Designing a minibinder against a bacterial restriction endonuclease

The target is a bacterial restriction endonuclease, a kind of enzyme that cuts DNA.

Target sequence: MSALRDRGIVRSSNNPVADYTETLVSRVLGLSLESQSQAGYDARGTDGTRYQIKGRRLTPHNKSTQLSALRNLALRPFDTLAAVVYATDLSVLYGALIPIEVVAELSRFSTHSNSHIFLFRRNVLEDSRVTDITAALSAP

Our starting binder is a helical protein of 78 residues: MTFKELSKEVRKLARKMENEDITDKKSIKKVGKRLEKLNKTHTKLKKEDPKAVKLIKKVQDQLDEAADIFFDIEFAAQ

Predicted structure:
Amino acid sequence: MSALRDRGIVRSSNNPVADYTETLVSRVLGLSLESQSQAGYDARGTDGTRYQIKGRRLTPHNKSTQLSALRNLALRPFDTLAAVVYATDLSVLYGALIPIEVVAELSRFSTHSNSHIFLFRRNVLEDSRVTDITAALSAP
Amino acid sequence: MTFKELSKEVRKLARKMENEDITDKKSIKKVGKRLEKLNKTHTKLKKEDPKAVKLIKKVQDQLDEAADIFFDIEFAAQ
Repeated sequence: MSALRDRGIVRSSNNPVADYTETLVSRVLGLSLESQSQAGYDARGTDGTRYQIKGRRLTPHNKSTQLSALRNLALRPFDTLAAVVYATDLSVLYGALIPIEVVAELSRFSTHSNSHIFLFRRNVLEDSRVTDITAALSAP
Repeated sequence: MTFKELSKEVRKLARKMENEDITDKKSIKKVGKRLEKLNKTHTKLKKEDPKAVKLIKKVQDQLDEAADIFFDIEFAAQ
């Protein structure tokens, strides 16, 4: 993880997979990262689209594809979720752009976290409303 | 309780979950209820001092990290 910070890929050490994913997705899609704490999204495209960005790294002992907490979905804080699943070595296994409507349909609410939980399994890519960005994220 | 005290309690819970081998159903439920209580406290403090924007966000991020760890424990135990 420290090598990623040294090359400017990771913005913070608190959640290095999240920081890496924001950097990767923003670079590949040409997004502007949002620095304002009041925003309910992580980045904005040149067309004004608001992106929430989530990454999940799989490990040998935990194959869960649960993404981190999604808050206040009913308020439409973002338009599109950019989600990435990585292998243990951070190679991209798959990634998608998922409209908030699809996120809301597929997520569940947890009282423990007071938030929605979304399982980004590979079959999410089969929904015609979902854009597969795996190849774009894997390009050099 | 202050935001700083809440931050400390959230980090303590996160460390407990990372360092302890929590696998039994009763212990998982106890930790989940603790996480739920800390989230409720954050909501209360936010209502009491909504202008503390940096502290609100800092603790929210810490709670989100703790939730991620908890869900991994929950997933591993099924």

The site consists mostly of loops, with some helix and strand, and includes the target's R56, N62 to S64, R71 and S110 to N114. All structures and binding effects here come from computation, not measurement. Each step makes one substitution in the baseline, the best design so far.

1. Q: Is binding lost with F71→Q? A: Yes, predicted binding declines. The binder's F71, on helix 3, rests against the target's Q66, S110, S113 and I117. Glutamine is polar and flexible, and probably cannot cover that patch as a flat ring does. The variant has no reliable pose, so its contacts are unknown.

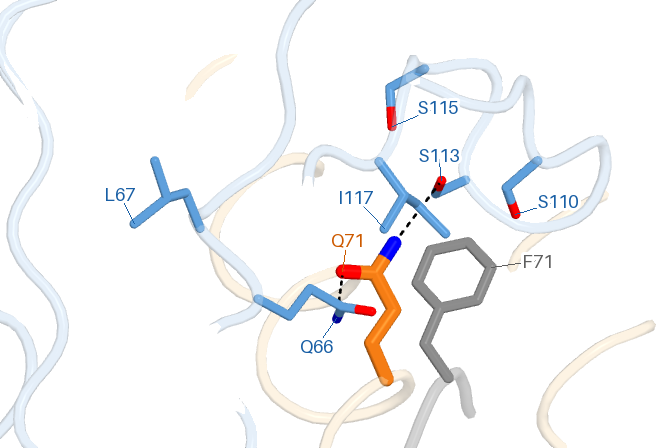
F71→Q near the target's Q66, S110, S113 and I117, with the old side chain gray, the new one orange and target residues blue. Each close-up shows one of several predicted models, with close polar atoms joined by dashes; the text goes by what most predictions agree on, which may be fewer bonds.

2. Q: Would F70→G leave the binder binding any differently from the baseline? A: Yes, far more weakly, by prediction. The binder's F70, also on helix 3, lies against the target's H112. Glycine removes the ring and tends to loosen helices, and either effect could explain why no clear pose emerges.

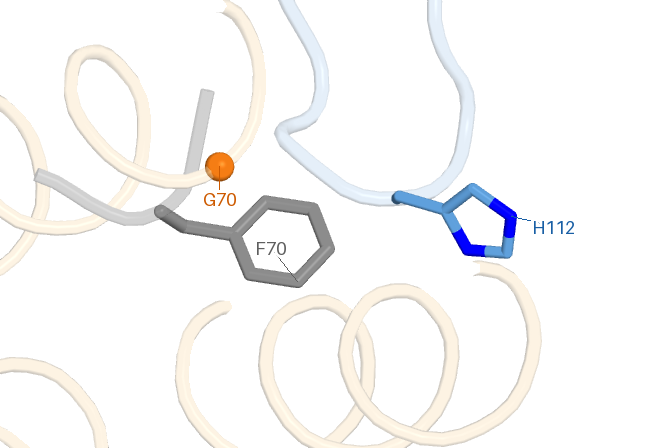
F70→G beside the target's H112.

3. Q: Would swapping the baseline for the F71→Y variant improve our hit? A: No, it is a predicted setback, with an uncertain pose. Tyrosine keeps the ring but adds a hydroxyl, which may be crowded or lack a partner near the target's Q66 and I117. Together with step 1, this suggests a preference for a wholly nonpolar ring.

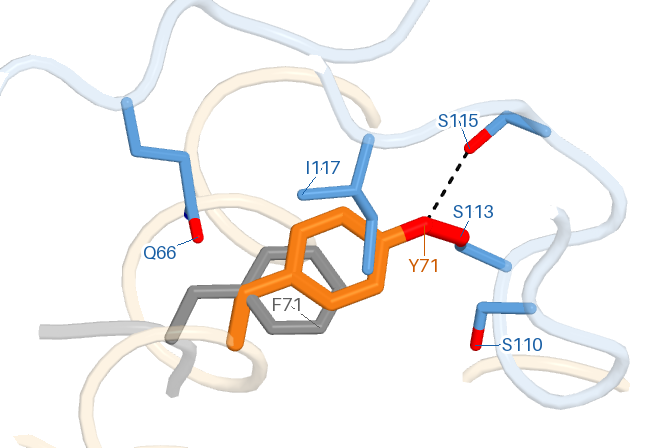
F71→Y near the target's Q66, S110, S113 and I117.

4. Q: Does the D72→K variant represent an improvement in binding? A: No, it is a computed regression. The binder's D72, on helix 3, forms a salt bridge with the target's R56 and a hydrogen bond with its N62. Lysine reverses the charge and would likely repel that arginine. The variant cannot be placed with confidence.

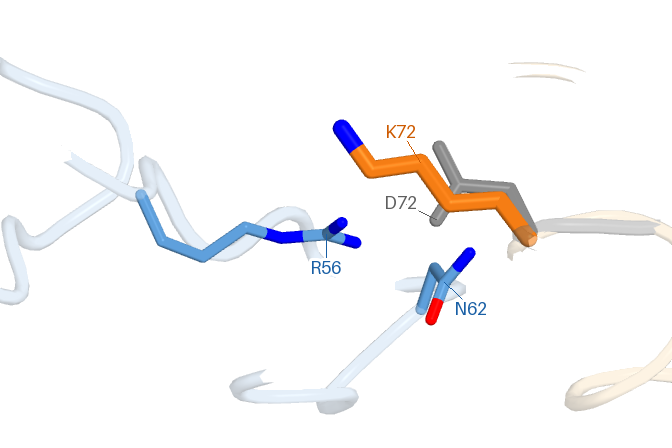
D72→K, laid onto the earlier design's pose, near the target's R56 and N62.

5. Q: Is binding lost with D64→I? A: Yes, predicted binding falls sharply. The binder's D64, on helix 3, makes a salt bridge with the target's R71. Isoleucine offers neither charge nor hydrogen bonding in return, which plausibly explains the lack of a convincing pose.

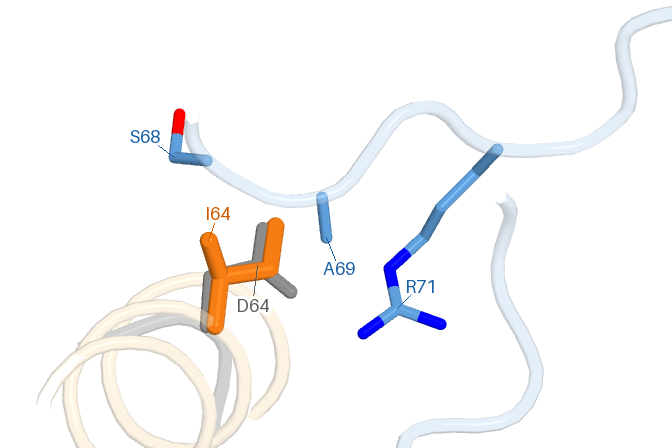
D64→I, laid onto the earlier design's pose, near the target's A69 and R71.

6. Q: Would F70→D make the binder hold the target any differently? A: Yes, it is expected to bind much more weakly. A small, charged aspartate replaces the broad ring that meets the target's H112, and the pose becomes unreliable. As with glycine, lost packing is a likely cause.

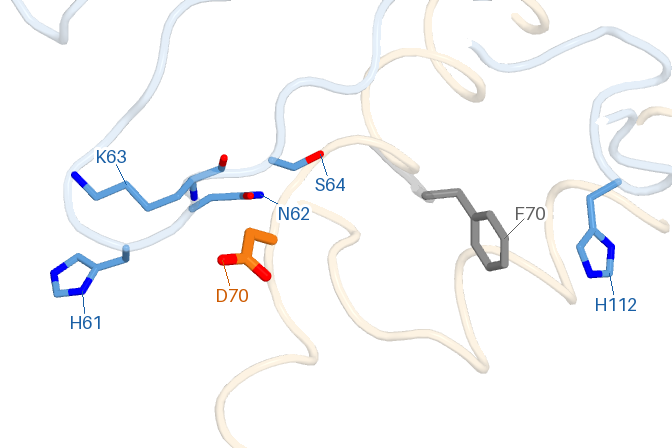
F70→D, laid onto the earlier design's pose, with the target's H61 to S64 and H112.

7. Q: Would trading the baseline for N39→L improve our hit? A: No, the model predicts a large setback. The binder's N39, on helix 2, hydrogen-bonds to the backbone of the target's H112 and sits against its S113. Leucine is similar in size, but its side chain cannot make that bond. No dependable pose is found, perhaps for that reason.

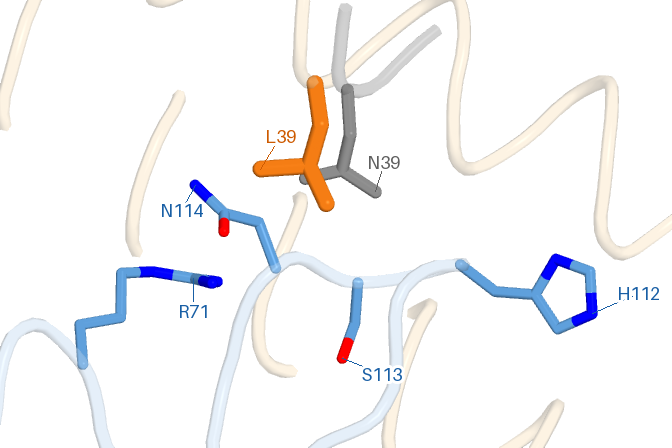
N39→L near the target's R71, H112, S113 and N114.

8. Q: Is the E36→F variant an improvement? A: No, it is a major predicted regression, with no settled pose. The binder's E36, on helix 2, touches the target's T111 and H112 and hydrogen-bonds to the histidine. Phenylalanine gives up that bond, and its rigid bulk may fit poorly against the loop.

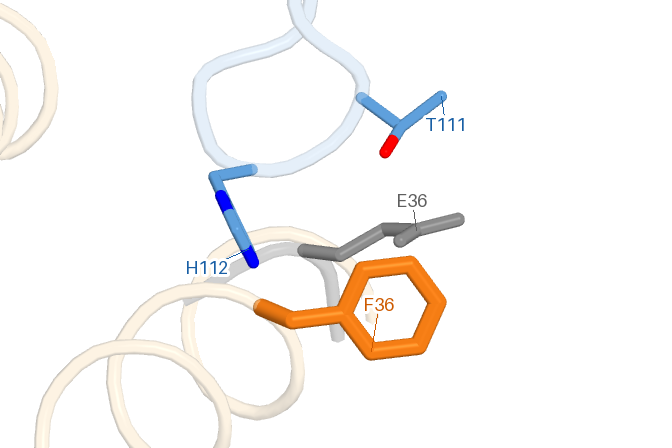
E36→F beside the target's T111 and H112.

9. Q: Is binding lost with D64→N? A: Yes, modelled binding declines, though less than with isoleucine, and the pose is again doubtful. Asparagine keeps the shape and polarity of aspartate but cannot form a salt bridge with the target's R71. Polarity seems to help here, without making up for the charge.

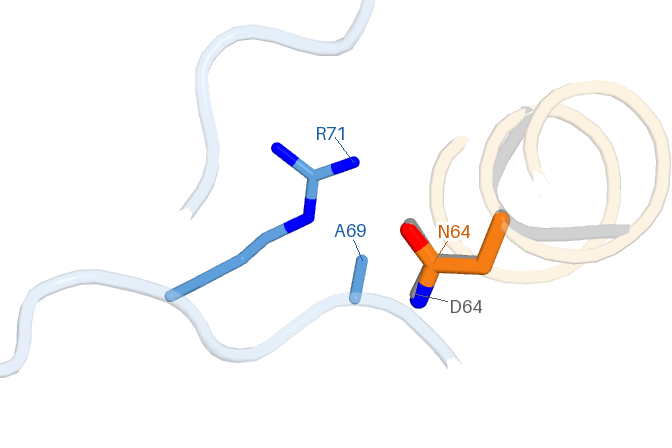
D64→N, laid onto the earlier design's pose, near the target's A69 and R71.

10. Q: Would F70→A bind any differently from the baseline? A: Yes, far more weakly in the prediction, and without a trustworthy pose. Alanine suits helices and is uncharged, so a floppy backbone or an unwelcome charge cannot explain every result here. What glycine, aspartate and alanine all lack is a large surface to lay against the target's H112.

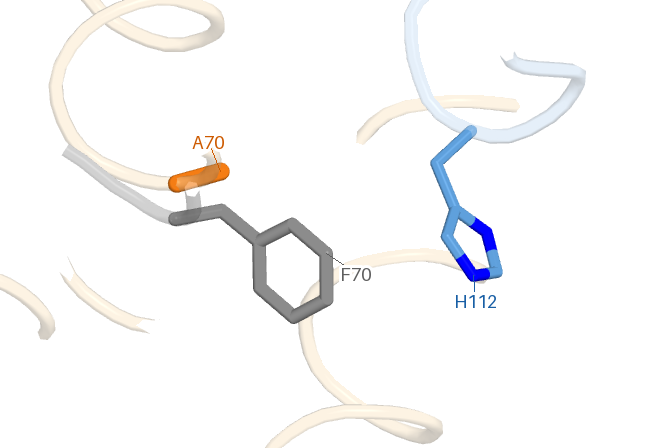
F70→A beside the target's H112.

11. Q: Would switching to A67→V improve our hit? A: No, it is a severe computed setback. The binder's A67, on helix 3, only grazes the target's S113, and so light a contact does not explain the result. The branched valine may crowd the interface or strain the helix, but there is no reliable pose to tell us.

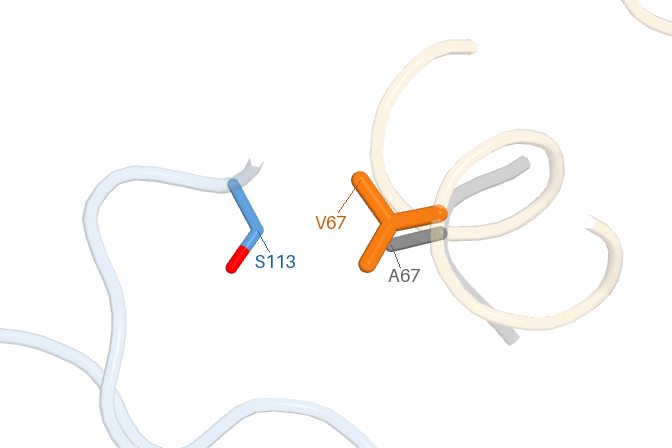
A67→V beside the target's S113.

12. Q: Does F75→Y represent an improvement? A: Yes, a large predicted one, and it becomes the baseline. Near the end of helix 3, the binder's F75 lies against the target's K63 and S64, whereas Y75 meets N62 and S64. The hydroxyl may suit this polar loop, although no hydrogen bond from it appears. On helix 1, the binder's E18 also gains packing with the target's R5 and S12 and a hydrogen bond to the backbone of S13. Some of the benefit may therefore come from how the whole binder sits.

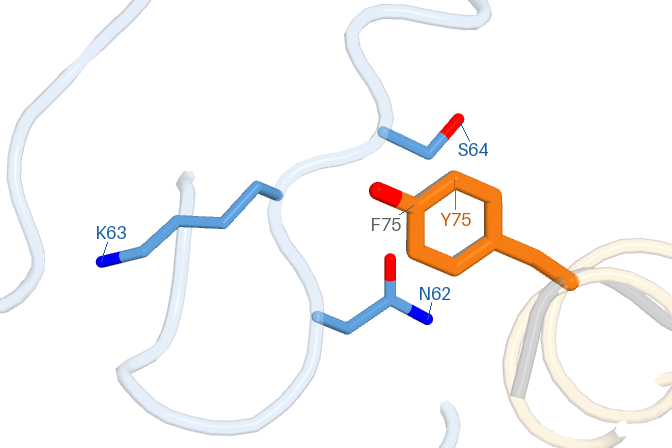
F75→Y, with the old binder laid onto the new pose, near the target's N62, K63 and S64.

13. Q: Is binding lost with D64→I, now that Y75 is in place? A: Yes, predicted binding again drops steeply, and the pose is uncertain. In this baseline, the binder's D64 touches the target's A69 as well as pairing with its R71. The gain at position 75 does not appear to make that salt bridge dispensable.

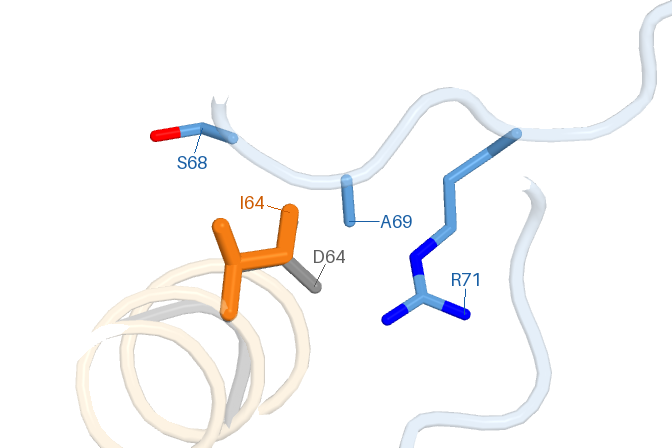
D64→I in the Y75 binder, laid onto the earlier design's pose, near the target's A69 and R71.

14. Q: Would Q60→E leave the binder binding any differently? A: Yes, far more strongly by prediction, so E60 joins Y75 in the baseline. Both glutamine and glutamate at this helix 3 position rest against the target's R71. No salt bridge from E60 appears, but its negative charge plausibly attracts the arginine. The binder's N39 also gains a hydrogen bond to that arginine and D64 gains packing with it, while the binder's E18 loses its packing against the target's R5.

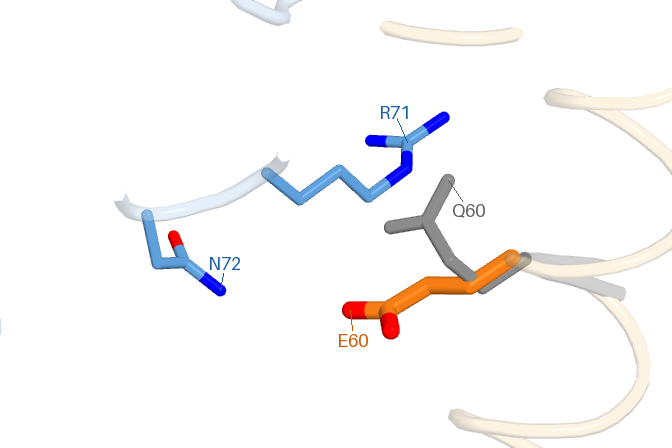
Q60→E near the target's R71 and N72.

15. Q: Would swapping the baseline for K57→A improve our hit? A: No, it is a lateral change in the model, and we keep the lysine. The binder's K57, on helix 3, touches the target's S37, while A57 touches its Q38 instead. Neither the long side chain nor its charge seems to contribute much.

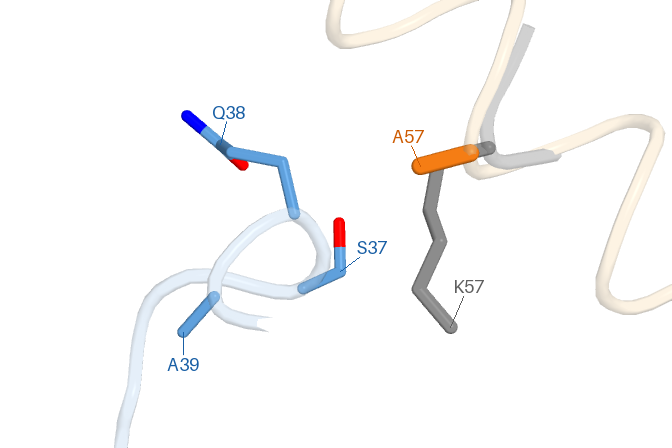
K57→A near the target's S37 and Q38.

16. Q: Does the E60→K variant represent an improvement? A: No, it is a large predicted regression, with no credible pose. Lysine puts a positive charge where the binder's glutamate meets the target's R71. The order at this position, negative ahead of neutral ahead of positive, supports an electrostatic explanation.

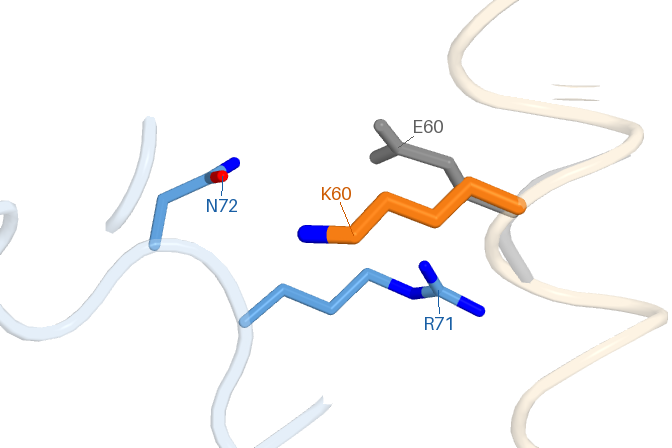
E60→K, laid onto the earlier design's pose, near the target's R71 and N72.

The best design overall carries Q60→E + F75→Y. It has a confidently modelled interface and is predicted to bind far better than the starting design.

Final sequence: MTFKELSKEVRKLARKMENEDITDKKSIKKVGKRLEKLNKTHTKLKKEDPKAVKLIKKVEDQLDEAADIFFDIEYAAQ

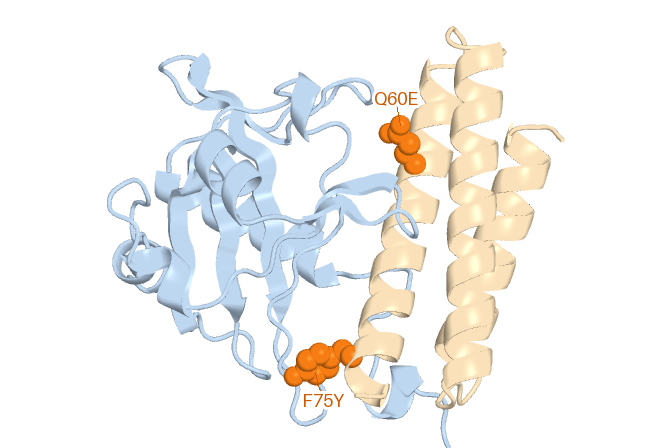
The final complex, with the target pale blue, the binder pale orange and the side chains that differ from the start as orange spheres.

What does this target want from a binder? The predictions favor acidic side chains facing its arginines: the binder's E60 and D64 at the target's R71, and the binder's D72 at the target's R56 and R11. In the final model, the binder's E18, D21 and D68 also form salt bridges with the target's R5, R7 and R11, respectively, though no step tests them.

The predictions also favor aromatic rings along helix 3: phenylalanine at 70 against the target's H112, phenylalanine at 71 against its Q66, S113 and I117, and tyrosine at 75 against its N62 and S64. The same added hydroxyl thus helps at 75 and hurts at 71. On helix 2, they favor keeping the polar E36 and N39 against the target's loop around H112. Binder position 67 seems best kept small, while 57 tolerates alanine.

The changes they argue against are positive charge at binder positions 60 and 72, loss of the charge at 64, small side chains at 70, added polarity at 71, and hydrophobic replacements at 36 and 39.